The surface that this nanobody covered on its target, the small subunit of a methanogen homoaconitase, was formed by helices and their adjoining loops. It mixed exposed hydrophobic side chains with charged and polar ones.

Target sequence: MDQIIRGRVWKFGDHIDTDVIIPGKYLRTTDMKVFAAHAMEGIDPDFSSNVRQGDIIVAGENFGCGSSREQAPLALKHAGISCVVARSFARIFFRNAINVGLPIIEADIECAQGDVCNIDLQQGKVRCGDKDYPGTKLPGFLLEILTDGGLVAHRKKLNTN

Starting nanobody: EVQLVESGGGLVQTGGSLRLSCTASGSSIAEFLLGWYRQVPGTQYELVAGINHKRDTLYEDSVKGRFTISRDNAKNTLYLQMNSLKPEDTGMYYCAGFDFEADEESWGQGTQVTVSS

This is the structural model for those sequences.
């Protein structure tokens, strides 16, 4: 895992809920390409066509609120989002992000759409332009899970034999 | 607050097996992210295996195929089955857990595993 995450910012506001991140009508499939193609559709219908690998989301309070949806952080990860920076995360989204290996950090930063930020998850720091911002360090146990790509890679399947 | 206590360590010859247990008290660990760490004295802690509440698992490459992490939520207990043990597996093994509801990390005091050649 790279020590520093560097990416272009997609800026959003407060209370970005899981229906905004991945509308419920897409939850009937397990196809990651479908989740990625409709990521953030509830607020920006052009997100999936314009997002680039390594881009960063910057948001406000309570990112990922609403219903528990493992598909929400999966949609963001498979669309190419390298990290979500938010002032706070809903606890269920936080757990799901760790489990699917989507990096997250709590920080209150000032930036604009299209700015480039650098994120050091180990030190809990975000740099945008010439300014440094403190973020909340993740406990080492969680950080290691994230750097190993999460736990969902091998979901148990029913054996028919 | 959760208290974690490891057991099952000991001395075993190369090729042997051990089963480590981690019993929790104070509250249920059913929703916790759980894991086993190990440390050879004078080195950094290394994540050996992890398991979430849905029983998805993660293993450090050097133990894949030899170690199995599991959980028994009814007994409030985490396990590590260690097979085909090597001298390189020698170390102090720690149980760790993270409670997402309380935003709290917990660690046990460790159990020694020694693999003789």
């Amino acid at each position: 895992m790279d020590q520093i995450i560097r990416g272009r910012v997609w800026k959003f506001g407060d209370h970005i809920d899981t229906d905004v991140i991945i509308p419920g009508k897409y939850l009937r499939t397990t196809d990651m390409k479908v989740f990625a193609a409709h990521a953030m559709e509830g607020i920006d219908p052009d997100f999936s066509s314009n997002v680039r690998q390594g881009d960063i989301i910057v948001a406000g309070e309570n990112f990922g609120c609403g219903s528990s949806r493992e598909q929400a952080p999966l949609a963001l990860k498979h669309a190419g989002i390298s990290c979500v920076v938010a002032r706070s995360f809903a606890r269920i989204f936080f757990r799901n992000a760790i489990n699917v290996g989507l990096p997250i950090i709590e920080a209150d930063i000032e930036c604009a759409q299209g700015d480039v930020c650098n994120i050091d998850l180990q030190q809990g720091k975000v740099r945008c332009g010439d300014k440094d911002y403190p973020g909340t360090k993740l406990p080492g146990f969680l950080l290691e899970i994230l750097t190993d790509g999460g736990l969902v890679a091998h979901r148990k399947k029913l054996n028919t034999n | 607050e959760v208290q974690l206590v490891e057991s099952g360590g000991g001395l075993v010859q190369t090729g042997g097996s051990l089963r480590l247990s981690c019993t929790a008290s104070g509250s249920s660990i059913a929703e916790f992210l759980l894991g086993w760490y190990r440390q050879v004295p004078g080195t950094q802690y290394e994540l050996v295996a992890g398991i979430n509440h849905k029983r998805d698992t993660l293993y450090e490459d050097s133990v894949k195929g030899r170690f199995t992490i599991s959980r028994d939520n009814a007994k409030n207990t985490l396990y590590l089955q260690m097979n085909s043990l090597k001298p390189e597996d020698t170390g102090m093994y720690y149980c760790a857990g993270f409670d997402f509801e309380a935003d709290e990390e917990s660690w046990g005091q460790g159990t020694q595993v020694t693999v003789s050649s």

Numbering is sequential along each chain and follows no antibody scheme. One part of the site held the target's F94, R95 and N99, and another its P139, F141, L142 and L151, with E70 and R155 nearby. The binder met them with all three CDR loops and the framework residues Y37 and L47. Every structure and binding outcome here was computed, not measured.

## Variant 1: L34->D and N52->Q

Following L34->D and N52->Q, the binder was predicted to bind less tightly than the starting design, which remained the running best. L34 in CDR1 had only grazed the target's F141, while N52 in CDR2 had hydrogen-bonded to the target's N99. The variant could not be placed reliably. Burying a charge or lengthening the hydrogen-bonding side chain might each have been costly.

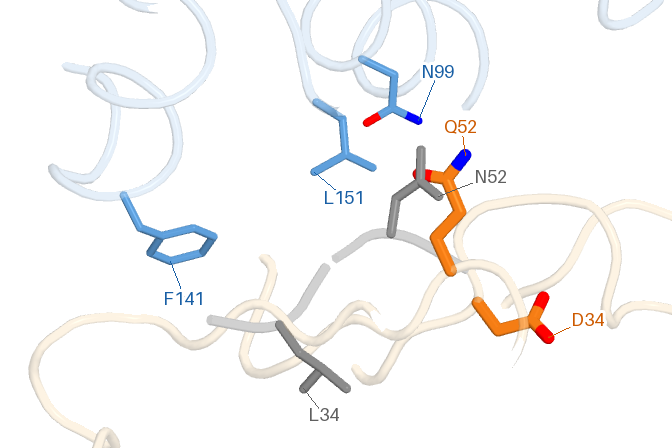
N52->Q and L34->D near the target's N99, F141 and L151, with old side chains gray, new ones orange and target residues blue. Only one of the repeated predictions is pictured each time, with dashes for its possible hydrogen bonds; the text counts only contacts that most of the models share.

## Variant 2: L33->W

With L33->W engineered into CDR1, the binder was modelled as a looser partner. The leucine had packed against the target's F141, and no dependable pose emerged for tryptophan. Its broad, rigid ring may not have fitted a space that suited leucine.

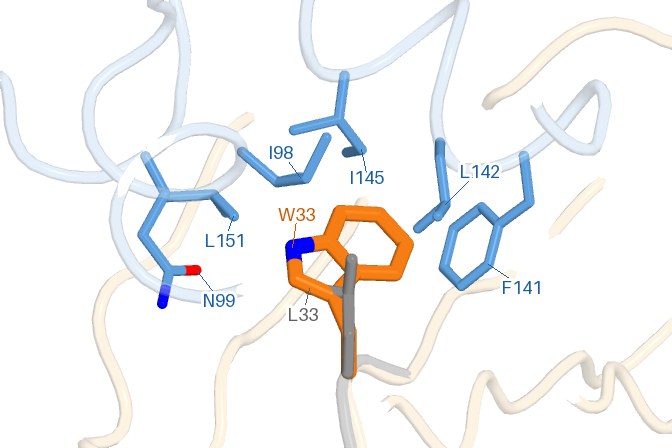
L33->W overlaid on the earlier pose, near the target's I98, F141, L142 and L151.

## Variant 3: F98->M

The edit F98->M underperformed the running best in predicted binding. In CDR3, F98 had lain against the target's F94, P139, F141 and L142, whereas the methionine variant's position was uncertain. Methionine is also hydrophobic, but its flexible chain probably replaced a flat ring poorly.

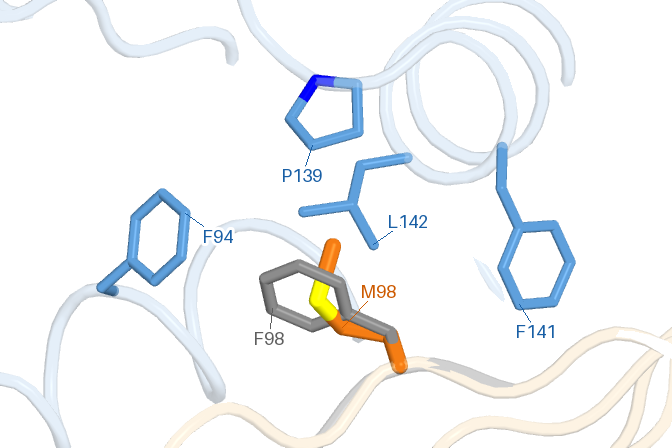
F98->M overlaid on the earlier pose, beside the target's F94, P139, F141 and L142.

## Variant 4: L34->Y and I51->F

In the variant with L34->Y and I51->F, the binder's computed hold was weaker. L34 had only brushed the target's F141, and I51 in CDR2 the target's L151. The variant gave no trustworthy pose. These positions usually face a nanobody's core, so either ring may have crowded the fold.

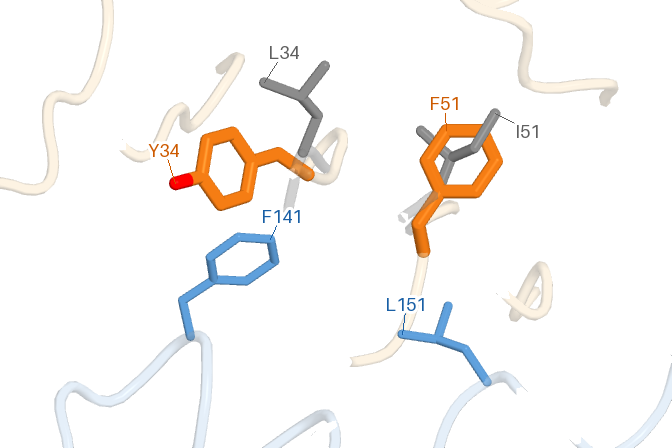
L34->Y and I51->F overlaid on the earlier pose, near the target's F141 and L151.

## Variant 5: G35->Q

Against the running best, G35->Q was predicted to bind more weakly. This CDR1 glycine had sat just within reach of the target's F141, and with glutamine the binding arrangement was unresolved. A long polar side chain may have intruded on the space used by the target's ring.

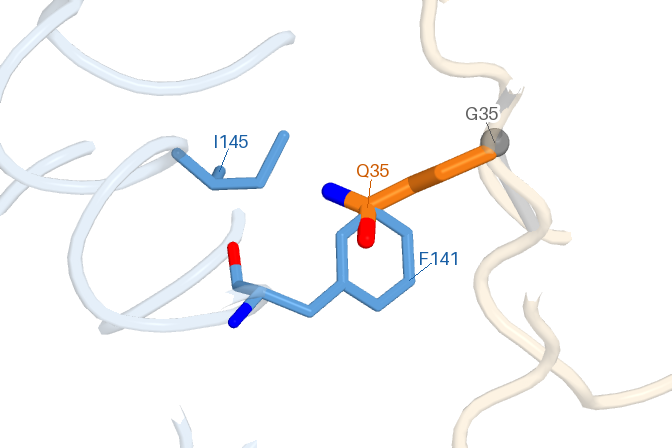
G35->Q overlaid on the earlier pose, near the target's F141 and I145.

## Variant 6: A96->I

Given A96->I, the variant was expected to surpass the running best in binding by a large margin. At the base of CDR3, alanine had scarcely reached the target's F141, but isoleucine packed against it. The larger, branched side chain probably filled a hydrophobic gap, outweighing the lost contact between the binder's F98 and the target's F94. The edit was carried forward.

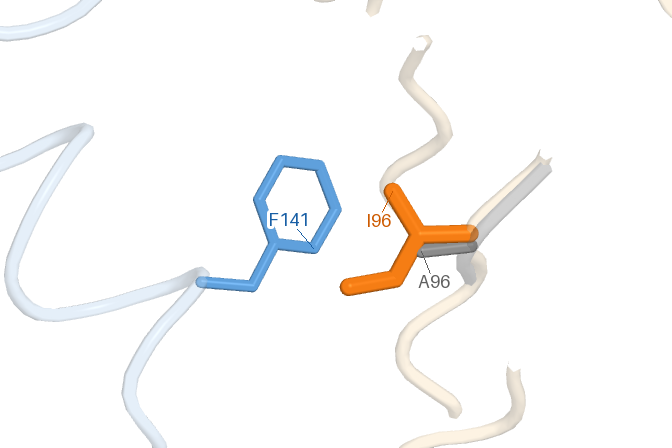
A96->I beside the target's F141.

## Variant 7: L33->K and D56->H

Following L33->K and D56->H, the binder was predicted to bind far less tightly. In the running best, L33 had packed on the target's F141 and L151. D56 in CDR2 had also touched the target's L151, close to the like charge of its E70. No reliable pose was found. Lysine's charge seemed ill suited to hydrophobic neighbors, though the histidine could have shared the blame.

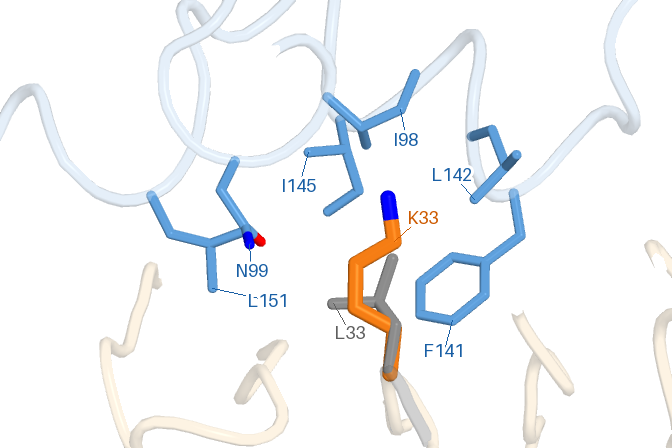
L33->K overlaid on the earlier pose, near the target's F141, L142 and L151.

## Variant 8: L34->R

Once L34->R was introduced, the binder was modelled as a much looser partner, with no settled placement. Leucine's marginal contact with the target's F141 could hardly explain this. Aspartate, tyrosine and arginine had now all appeared here in weaker variants, suggesting that L34 supported the binder's own structure, although only arginine was tested alone.

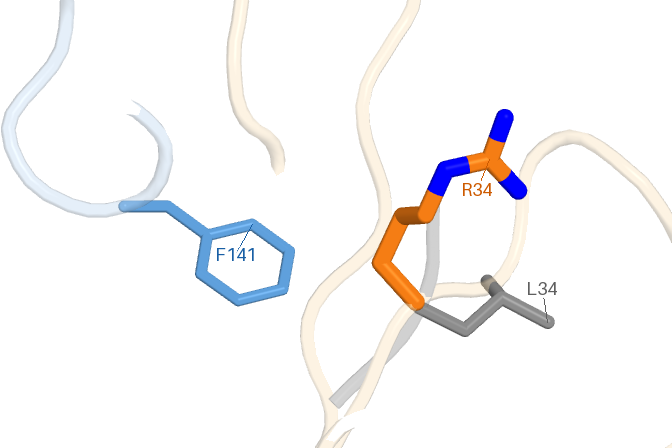
L34->R overlaid on the earlier pose, near the target's F141.

## Variant 9: H53->Y and F100->D

The pair H53->Y and F100->D greatly underperformed the running best in predicted binding. In CDR2, Y53 kept histidine's packing on the target's R95 and added a hydrogen bond to the target's N96. In CDR3, F100 had covered the target's F94, R95 and L142. Aspartate touched the target's R91 and R95, forming a salt bridge with the latter, but left the hydrophobic residues behind. The binder's L33 also lost the target's L151. The new polar bonds apparently did not repay the lost packing, though neither edit was isolated.

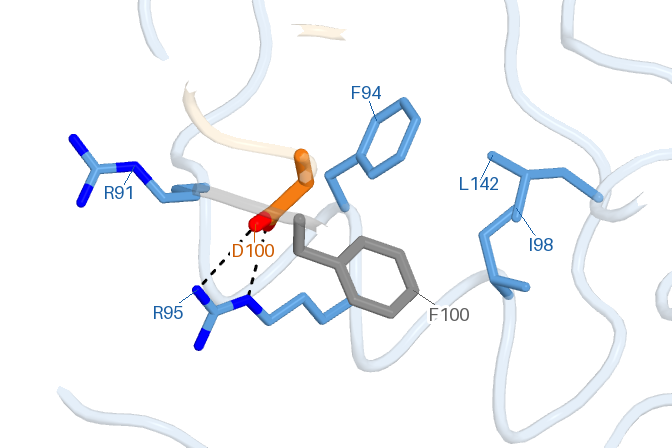
F100->D among the target's R91, F94, R95 and L142.

## Variant 10: R55->D and I96->A

With R55->D and I96->A, the binder's computed hold was far weaker. Position 55 in CDR2 made no lasting target contact as either residue, while alanine at 96 again fell almost out of reach of the target's F141. In light of variant 6, the reversion was the likelier cause, but the charge reversal may have contributed.

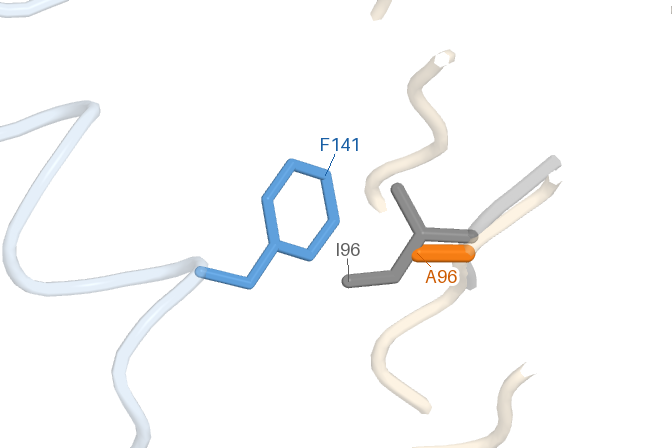
I96->A beside the target's F141.

## Variant 11: F100->Y

Compared with the running best, F100->Y was predicted to bind more strongly, and it was carried forward. Tyrosine packed on the target's F94, R95 and L142, just as phenylalanine had. The unchanged contacts did not explain the gain, although a ring bearing a hydroxyl may suit a spot where hydrophobic residues border an arginine.

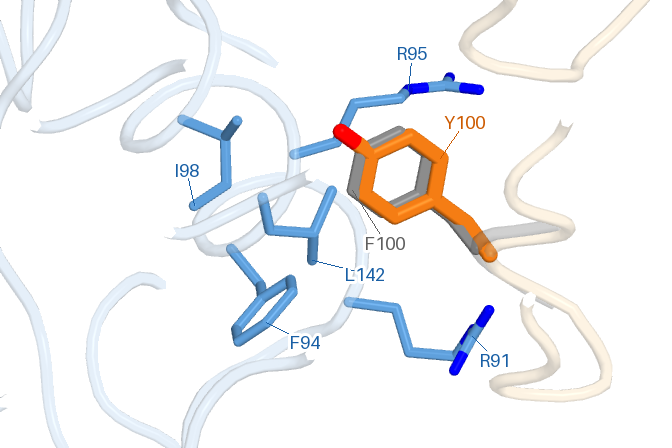
F100->Y among the target's R91, F94, R95 and L142.

## Variant 12: D103->F

Given D103->F, the variant was expected to bind about as well as the running best. This CDR3 aspartate had no consistent partner on the target, whereas phenylalanine rested on the target's F94 and P139. The added packing brought no clear benefit, and the edit was not retained.

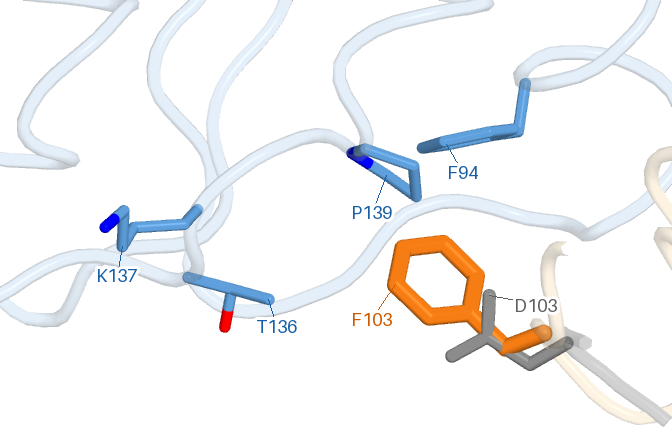
D103->F near the target's F94, T136 and P139.

## Variant 13: G50->P and D103->F

Following G50->P and D103->F, the binder was predicted to bind more tightly, and both edits were carried forward. In CDR2, glycine had only skimmed the target's L151, but proline packed against the target's F141, I145 and L151. F103, replacing the unengaged aspartate, met the target's F94, T136 and P139. Meanwhile, the binder's L58 lost the target's L151, and its K54 came near the like-charged target R155. Since D103->F alone had been neutral, the gain probably came from proline's compact ring filling a hydrophobic space, by itself or together with F103.

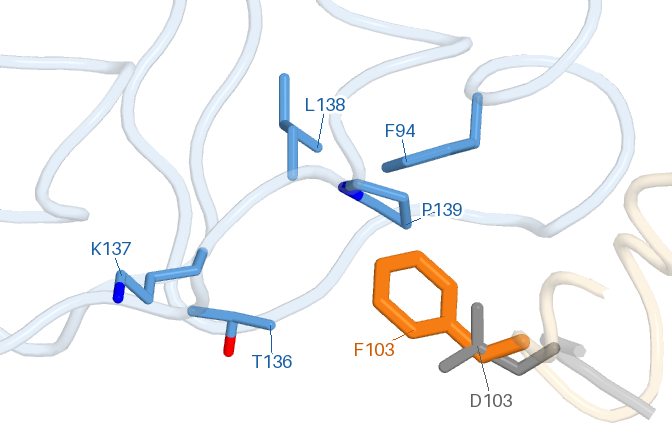
D103->F near the target's F94, T136, L138 and P139.

## Variant 14: Y100->T

With Y100->T in place, the binder was modelled as a looser partner. Threonine kept tyrosine's contact with the target's R95 but lost the target's F94 and L142. The binder's F98 gained packing on the target's F141, while its E105 lost a hydrogen bond to that residue's backbone. Like aspartate, threonine seemed too short to cover what an aromatic ring had spanned.

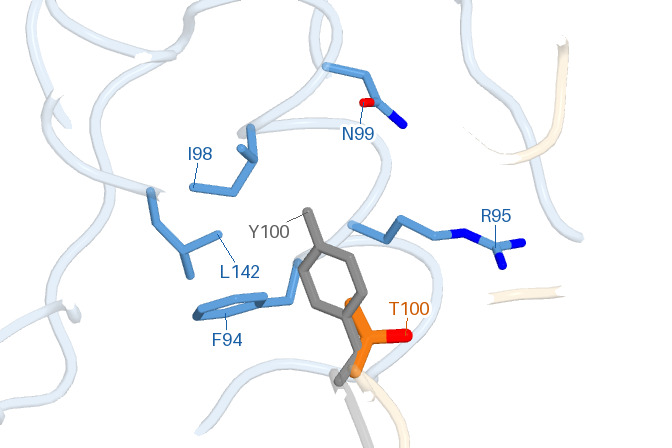
Y100->T among the target's F94, R95 and L142.

## Variant 15: K54->L

The edit K54->L roughly matched the running best in predicted binding and was not adopted. In CDR2, lysine had formed a salt bridge with the target's E70 while lying near the target's positive R155. Leucine hardly touched either, so the lost attraction and relieved repulsion may have cancelled. The binder's P50 also lost the target's L151, and its E101 lost a salt bridge to the target's R91.

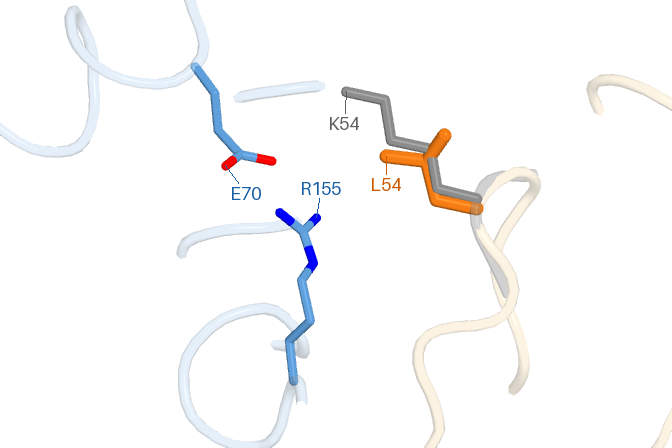
K54->L near the target's E70 and R155.

## What the target favored

The best design overall was variant 13, carrying G50->P, A96->I, F100->Y and D103->F. It had a confidently modelled interface and was predicted to bind far better than the starting design.

Final nanobody: EVQLVESGGGLVQTGGSLRLSCTASGSSIAEFLLGWYRQVPGTQYELVAPINHKRDTLYEDSVKGRFTISRDNAKNTLYLQMNSLKPEDTGMYYCIGFDYEAFEESWGQGTQVTVSS

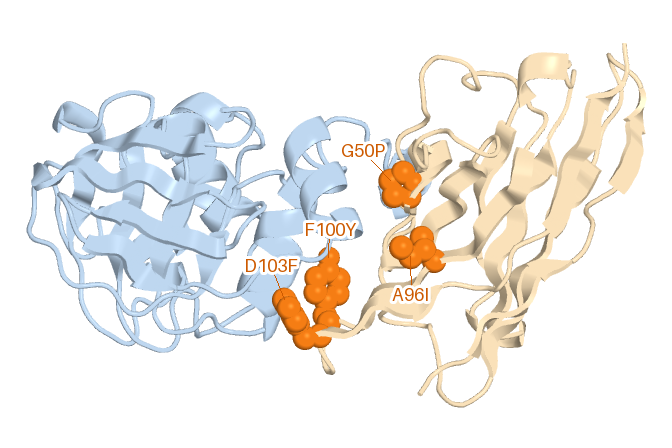
The whole final complex, with the target pale blue, the binder pale orange and the side chains that differ from the start as orange spheres.

The predictions favored close hydrophobic packing around the target's F141, supplied by the binder's L33, Y37, L47, P50 and I96. Isoleucine at 96 gave the largest gain, and proline at 50 helped in the company of F103. They also favored aromatic rings at binder positions 98 and 100, over the target's P139, L142 and F94, with tyrosine preferred at 100.

Polar contacts surrounded this center: the binder's E31 paired with the target's R95, N52 with its N99, D56 with its R155 and E101 with its R91. Their separate contributions were not established, and the salt bridge from the binder's K54 appeared dispensable.

The predictions argued against replacing the binder's L34, putting tryptophan or probably a charge at 33, introducing a long polar side chain at 35, or giving up the rings at 98 and 100. Above all, they favored filling the gaps beside the target's F141 with nonpolar side chains sized to fit.